Side-chain replacements in a minibinder against HrcA

The target was HrcA, the heat-inducible transcription repressor from Actinomycetota, with this sequence: MGAVATDPTAAAPELDERKAAVLLAVVRAYVRVGEPVGSRSVVDEAGLSVSSATVRNEMAALEEAGYISHPHTSAGRIPTDKGYRFFVDALRGQTSADPDVSAEQVALLDDLLAGATDLEDLLHKATTALSRLTRFAGLVAAPRLDRSRLKHIELVQLAPATILAVAIADTGRVTKRMVELAEPLAEVDVQRARHAINAAATGLRGHDAPDAISGLSAGAPSELTELIERVAEAVRSGVADPDTRSRGLFVGGTSALAAEGQFARLEQVKRVYETLEEQVVVLQVLQDALADADPGVRIGAELPLRELEACAIVASSYDAPSESAGQIGVLGPSRMDYRATLGAVRAVADTLERAIAGMTGTGPSRTADRLRATNLSAPDEQR

The starting design was a minibinder of 64 residues: DDDDDDLRFLLMVIRKVVSSIFKYFPYLARNNGGDDDEVFREMKKVIVKVVRRIFRDFLERRRR

The two are predicted to dock like this:
Amino acid sequence: MGAVATDPTAAAPELDERKAAVLLAVVRAYVRVGEPVGSRSVVDEAGLSVSSATVRNEMAALEEAGYISHPHTSAGRIPTDKGYRFFVDALRGQTSADPDVSAEQVALLDDLLAGATDLEDLLHKATTALSRLTRFAGLVAAPRLDRSRLKHIELVQLAPATILAVAIADTGRVTKRMVELAEPLAEVDVQRARHAINAAATGLRGHDAPDAISGLSAGAPSELTELIERVAEAVRSGVADPDTRSRGLFVGGTSALAAEGQFARLEQVKRVYETLEEQVVVLQVLQDALADADPGVRIGAELPLRELEACAIVASSYDAPSESAGQIGVLGPSRMDYRATLGAVRAVADTLERAIAGMTGTGPSRTADRLRATNLSAPDEQR
Amino acid sequence: DDDDDDLRFLLMVIRKVVSSIFKYFPYLARNNGGDDDEVFREMKKVIVKVVRRIFRDFLERRRR
């Protein structure tokens, strides 16, 4: 066996067609049943025309190569993380297979996301949809504020020296800050500042707008300087502050992690739950999963945190205005149906893209226009 | 069309600003010791004023 590994994505020579088929069957059987897999189950799962003894020999080779292992007290085998990785990579090597989400499930997904009142509500509903379709925890990151274009900055005078600044982006992202001034301002002066700030910042990306707003101070009346600088800092904080980025992070359906014995031990569930309570972790996990591929999958020890090594994540990006893409994903046990989960995540991402385009009012996407026209123009054809 | 998109954006702006006022105004009043009826009346005045201003700005943009 003088095989040389020349391409890390190619099947190694030690995984010929039969070994690959056996490995895929072990993964499918274990995902379906949740119990260690014997050679008989593999024959049944793969529909192979060879004996159980032949399959047993192939499983021994797969175990020696590290793709499957045996539990301490069982004759059967379970996939390792390397085995799951091979399975996921095999899925990616296939042509664009039909999604594992029916038209009826897409319609249900549209209903679940319908009626959202704003971006935050929509993203909360998306976590619920992810969890309902997959039975895992849903993770959603809002479109990036630093890349979103500001559409409006409102200044609300709540008291003579207290101003609420609300910045609204074309993606529907919102950041808000309370500003306390050393000296009270007249309402007319607040409105003059508001007008100048909007003239300078509207249309700019979130990472550019703070400097443009700060630039107004040099030519501004001295009484407006503090307000202008505080609004610039409010927008800057909205872009850079980890706490503000955390408000763009949503986790839902974590109760599903405790259900149905998804994890072998209750301590694992507690550890995962506590880890997901830190929303910085949610962003880290989503960004890491998408670093090399979109959609992205991380399995077990591939995840960036030890606390999640019993888990897997399936993630996808979704488009938003101004190329300010967000991310979604699910986190569950390593034993998951990766094909169905990838399909579900993609379906939610697609639906979310449509909903954001319709909600922000910056012009429905061509896709949203076609969907509306199709629904209106074909009522008879639905029969 | 462009008029429908502009209206949707205006409504989104109004919704977000009003929601923010509801969230923050009671904290200010509680810190200042106002009673609940007075706080509500002042919050209503602020909301009405801000909504009128946002709508006026929208109309001015359409006149170009």
């Amino acid at each position: 066996m003088g095989a040389v590994a020349t391409d890390p994505t190619a099947a190694a020579p030690e995984l010929d067609e039969r070994k690959a088929a056996v490995l895929l069957a072990v993964v499918r059987a274990y995902v379906r049943v949740g119990e260690p897999v014997g050679s008989r189950s593999v024959v049944d799962e793969a529909g192979l025309s060879v004996s159980s003894a032949t399959v047993r020999n192939e499983m021994a080779a797969l175990e020696e190569a590290g793709y499957i292992s045996h539990p301490h007290t069982s004759a059967g085998r379970i996939p390792t993380d390397k085995g799951y990785r091979f399975f996921v990579d095999a899925l990616r090597g296939q042509t664009s297979a039909d999604p594992d989400v029916s038209a009826e499930q897409v319609a249900l997904l549209d209903d679940l996301l319908a009626g959202a009142t704003d971006l935050e509500d929509l993203l909360h509903k998306a976590t619920t949809a992810l969890s309902r379709l997959t039975r895992f925890a849903g993770l959603v990151a809002a479109p990036r504020l630093d890349r979103s274009r500001l559409k409006h900055i409102e200044l609300v005078q709540l008291a003579p020296a207290t101003i609420l600044a609300v910045a609204i982006a074309d993606t529907g992202r919102v950041t808000k800050r309370m500003v306390e001034l050393a000296e009270p301002l007249a309402e007319v002066d607040v409105q003059r500042a508001r007008h100048a700030i909007n003239a300078a910042a509207t249309g700019l990306r979130g990472h550019d707008a703070p400097d443009a707003i700060s630039g107004l101070s040099a030519g501004a009346p001295s009484e407006l300087t503090e307000l202008i600088e505080r609004v610039a800092e409010a927008v800057r904080s909205g872009v850079a502050d980890p706490d503000t980025r955390s408000r763009g992070l949503f986790v839902g359906g974590t109760s599903a992690l405790a259900a149905e014995g998804q994890f072998a031990r209750l301590e694992q569930v507690k550890r995962v739950y506590e880890t997901l309570e830190e929303q910085v972790v949610v962003l880290q996990v989503l960004q890491d999963a998408l670093a090399d591929a979109d959609p992205g999958v991380r399995i077990g020890a591939e995840l960036p945190l030890r606390e999640l090594e019993a888990c897997a994540i399936v993630a996808s990006s979704y488009d938003a205005p101004s190329e300010s893409a967000g991310q979604i994903g699910v986190l569950g046990p390593s034993r998951m149906d990766y094909r169905a989960t990838l399909g579900a995540v993609r379906a939610v991402a697609d639906t979310l893209e449509r909903a954001i385009a319709g909600m922000t009012g910056t012009g429905p996407s061509r896709t949203a226009d076609r969907l509306r026209a199709t629904n209106l123009s074909a009522p008879d054809e639905q029969r | 069309d462009d008029d429908d998109d502009d209206l949707r954006f205006l409504l989104m702006v109004i919704r977000k600003v009003v929601s923010s006022i509801f969230k923050y105004f009671p904290y200010l009043a509680r810190n200042n010791g106002g009673d609940d009826d007075e706080v509500f009346r002042e919050m209503k005045k602020v909301i009405v004023k801000v909504v009128r201003r946002i709508f006026r700005d929208f109309l001015e943009r359409r006149r170009r």

The site centered on target strands running from K151 to M178. The binder's first helix lay across them, meeting nonpolar residues such as V156, L158, I168 and V174, and also reached the target's T117–D118 loop and the region around G361. Its second helix faced the target's E154, E187, Q191 and R194.

All structures and outcomes here were computed, with each change judged by how a model rated the predicted interface, and nothing was measured. Each variant was compared with its parent, the best design up to that point.

We begin with D5Q, which left predicted affinity about the same. Near the start of the binder's first helix, aspartate had rested against the target's G361, and neutral glutamine did likewise. The binder's R15 stopped packing against the target's T117, at no evident cost.

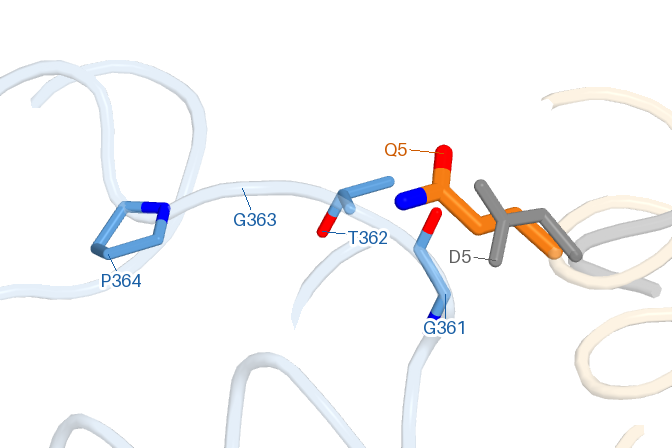
D5Q near the target's G361–P364, with the old side chain in gray, the new one in orange and target residues in blue. Dashes in these pictures mark polar contacts in a single prediction; only those that persist from model to model count as bonds in the text.

With R15K, also in the first helix, predicted affinity held steady. Arginine had both packed against the target's T117 and hydrogen-bonded to its backbone. Lysine kept only the hydrogen bond, suggesting that either positive side chain could serve there.

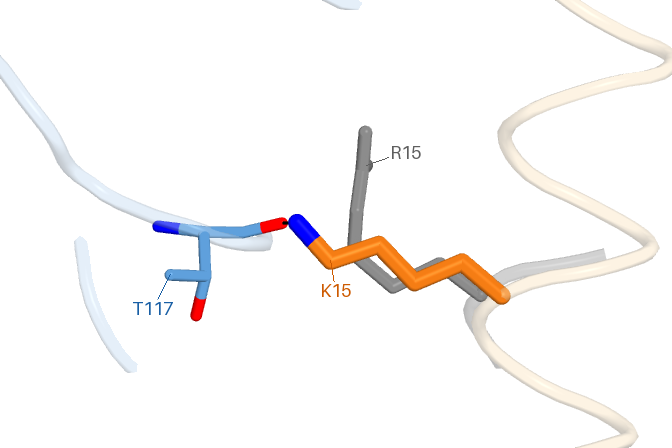
R15K beside the target's T117.

D5T made no real difference to predicted affinity. Threonine, short and branched, lay against the target's G361 as aspartate had.

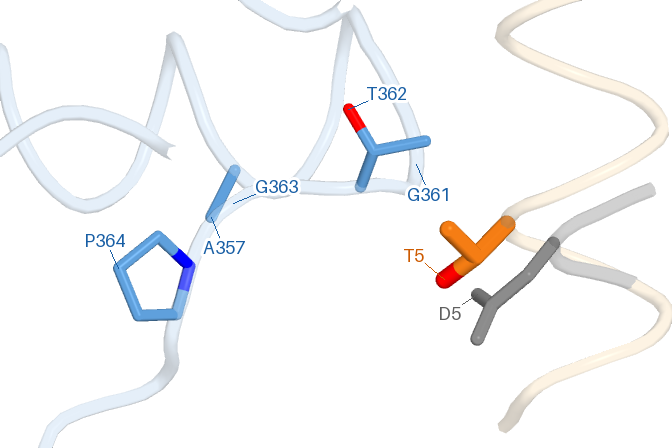
D5T with the target's A357 and G361–P364.

For D5L, predicted affinity was again level with the parent's. Leucine kept the contact with the target's G361, but glycine offers no side chain to nest against, which may be why a nonpolar residue gained nothing. The starting design remained the parent.

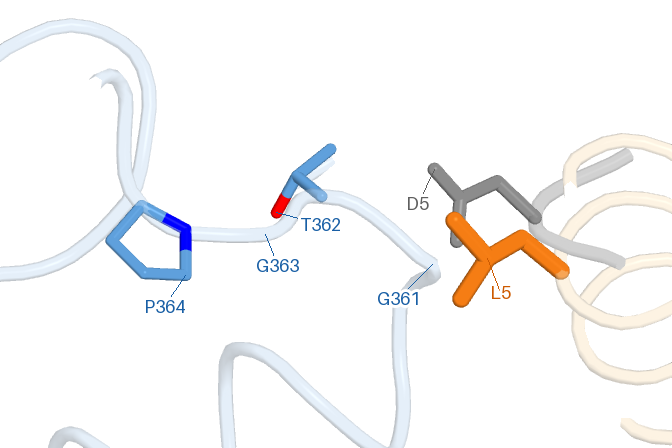
D5L with the target's G361–P364.

Next came V13E/F25Y, and predicted affinity fell. In the parent's first helix, V13 had sat against the target's H152 and I168, and F25 against its L158. The variant could not be placed on the target with confidence, so its contacts are unknown. Burying a charge against isoleucine is usually costly, making glutamate a plausible cause, but tyrosine's added hydroxyl was never tested separately. Neither replacement was kept.

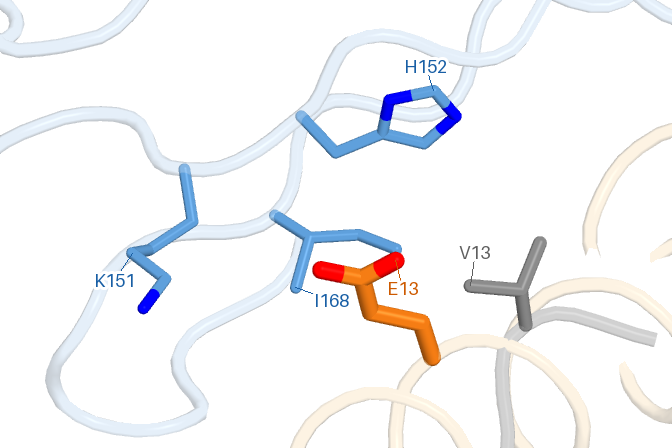
V13E with the target's K151, H152 and I168.

M12F raised predicted affinity sharply. Methionine, in the first helix, had only grazed the target's I168, A169, G172 and T360. Phenylalanine settled against I168, G172, V174 and M359. Its broad, rigid ring probably filled a nonpolar patch that the slimmer, flexible methionine had left loosely covered. This variant became the parent.

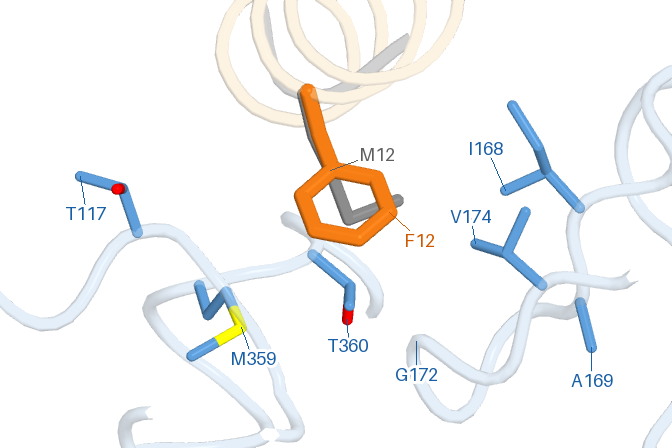
M12F among target residues including I168, G172, V174 and M359.

On the second helix, K49L lowered predicted affinity. Lysine had lain along the target's E187 and formed a salt bridge with it, whereas leucine hardly reached it. An acidic partner has little use for a hydrocarbon, and the lost charge pair was the likely cost.

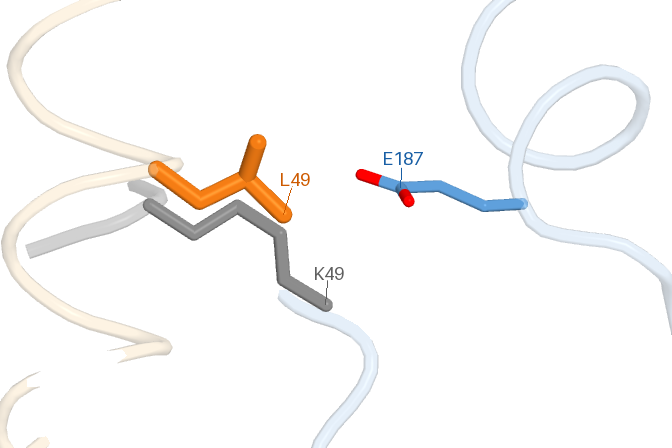
K49L opposite the target's E187.

One turn along that helix, R53Q brought a fall in predicted affinity. Arginine had formed a salt bridge with the target's E154, hydrogen-bonded to Q191 and the L155 backbone, and packed against Q191 and R194. Glutamine retained only the packing on Q191, while the binder's F12 picked up the target's T360. Arginine's reach and polar bonds apparently outweighed any repulsion from the target's nearby R194. The parent kept both K49 and R53.

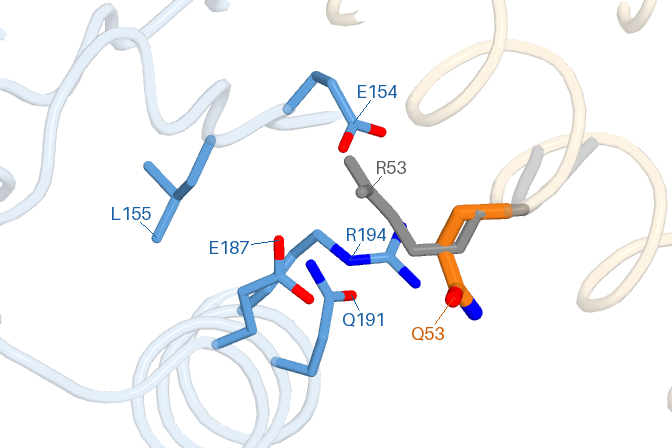
R53Q with the target's E154, L155, E187, Q191 and R194.

With K16Q/I54M, predicted affinity rose. In the first helix, K16 had formed a salt bridge with the target's D118 and touched V174; glutamine gave up the bridge and packed against both I168 and V174. In the second helix, I54 had rested on the target's E154, which methionine scarcely met. Elsewhere, the binder's F12 gained contact with T360, and its R53 lost the hydrogen bond to the L155 backbone. A neutral side chain may have suited the edge of the nonpolar patch better than a charged one, but neither replacement was tested alone. Both passed into the new parent.

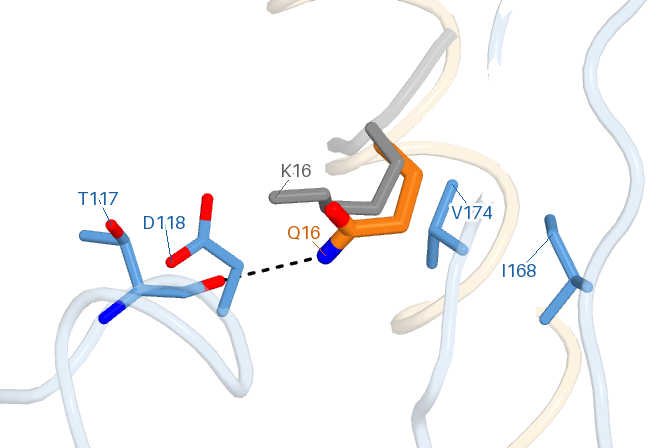
K16Q with the target's T117, D118, I168 and V174.

Predicted affinity fell with D5S/S20Q. In this parent, D5 touched the target's G361 and also made a salt bridge with R366; serine instead hydrogen-bonded to the G361 backbone. Midway along the first helix, S20 had packed against and hydrogen-bonded to the target's K176. Glutamine lost that bond and lay against V166 and K176. Given the earlier tolerance at position 5, crowding at position 20 seemed the likelier cause, though the pair left this unresolved. The parent stayed as it was.

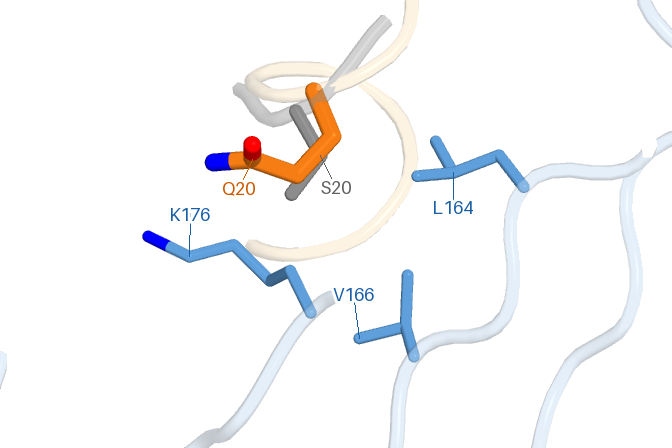
S20Q with the target's L164, V166 and K176.

D5N left predicted affinity essentially unchanged. Asparagine preserved aspartate's shape and its contact with the target's G361 while losing the salt bridge to R366, so that bridge appeared to contribute little.

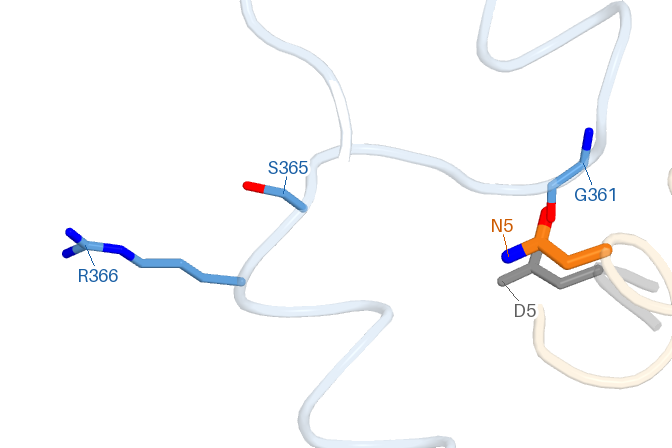
D5N with the target's G361, S365 and R366.

I21Y/K49Y sent predicted affinity down steeply. In the first helix, I21 had packed on the target's V156, and tyrosine spread across V156 and L158. At position 49, tyrosine packed against and hydrogen-bonded to the target's E187, but the salt bridge was gone. Other contacts shifted too. The binder's V17, S19 and Y27 gained the target's V156, K176 and M178, respectively, while its F25, L28 and V50 lost L158, T162 and V156. The large ring at position 21 may have displaced its neighbors, and the lost charge echoed K49L, but the two effects could not be separated. The pair was dropped.

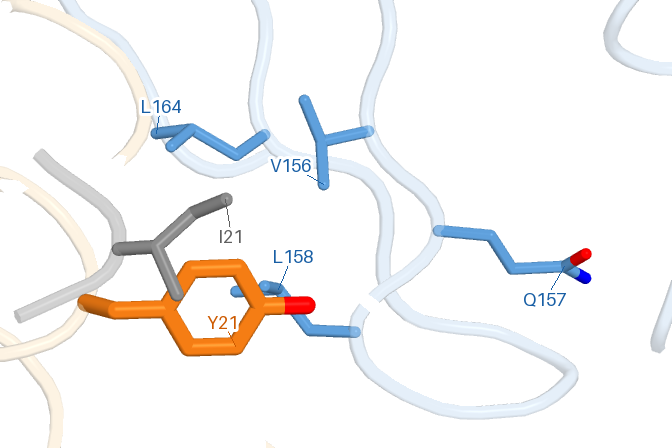
I21Y with the target's V156, Q157, L158 and L164.

After E42Q, predicted affinity stayed about where it was. Neither glutamate nor glutamine at this second-helix position made lasting contact with the target, so removing the charge probably mattered little to the interface.

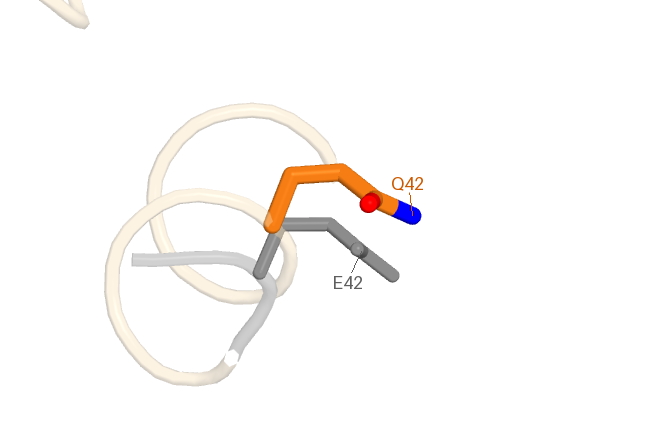
E42Q, with no target residue close enough to be drawn.

S20G produced a rise in predicted affinity. Serine's packing and hydrogen bond with the target's K176 disappeared, and glycine only brushed L164 and K176. Yet K176 now hydrogen-bonded to the binder's S19 and made a backbone hydrogen bond with its Q16, while the binder's V50 lost contact with the target's V156. Glycine usually destabilizes helices, but here removing the side chain may have let the helix settle against the strands. That reading also fitted the fall seen in the variant carrying the bulkier Q20. This became the parent.

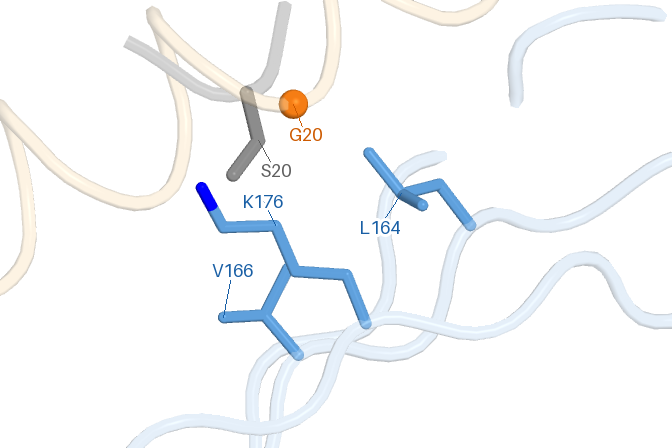
S20G with the target's L164, V166 and K176.

On this parent, D5N had no appreciable effect on predicted affinity. Asparagine, like aspartate, rested on the target's G361, and the binder's R15 regained its packing against T117. The replacement was not kept.

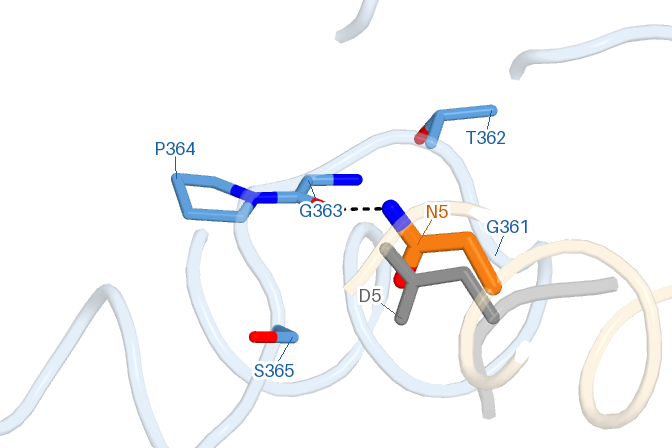
D5N with the target's G361–S365.

The best design overall carried M12F/K16Q/S20G/I54M. Its predicted affinity was far above that of the start, and its interface was modelled with confidence. Its sequence was: DDDDDDLRFLLFVIRQVVSGIFKYFPYLARNNGGDDDEVFREMKKVIVKVVRRMFRDFLERRRR

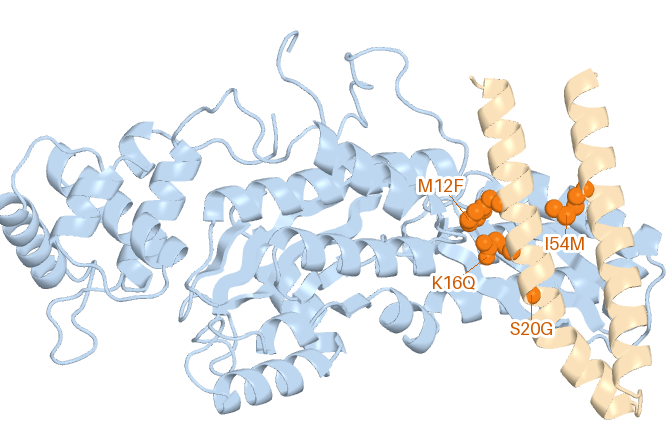
The final complex, with the target in pale blue, the binder in pale orange and the side chains that differ from the start as orange spheres.

So what did this target want from a binder? Above all, the predictions favored an aromatic ring at binder position 12, covering the target's I168, G172, V174 and M359. The binder's F9, V13, I21, Y24, F25 and L28 continued that largely nonpolar face along the strands. Glycine was favored at position 20, near the target's K176, and Q16 with M54 was favored as a pair. On the second helix, the predictions favored long, positive side chains at 49 and 53, facing the target's E187 and E154, while the binder's D57 paired with R194. Positions 5, 15 and 42 tolerated what was tried alone. The changes to avoid were removing the charge at 49 or 53 and, less certainly because they came only in pairs, placing a charge at 13 or extra bulk at 20 or 21.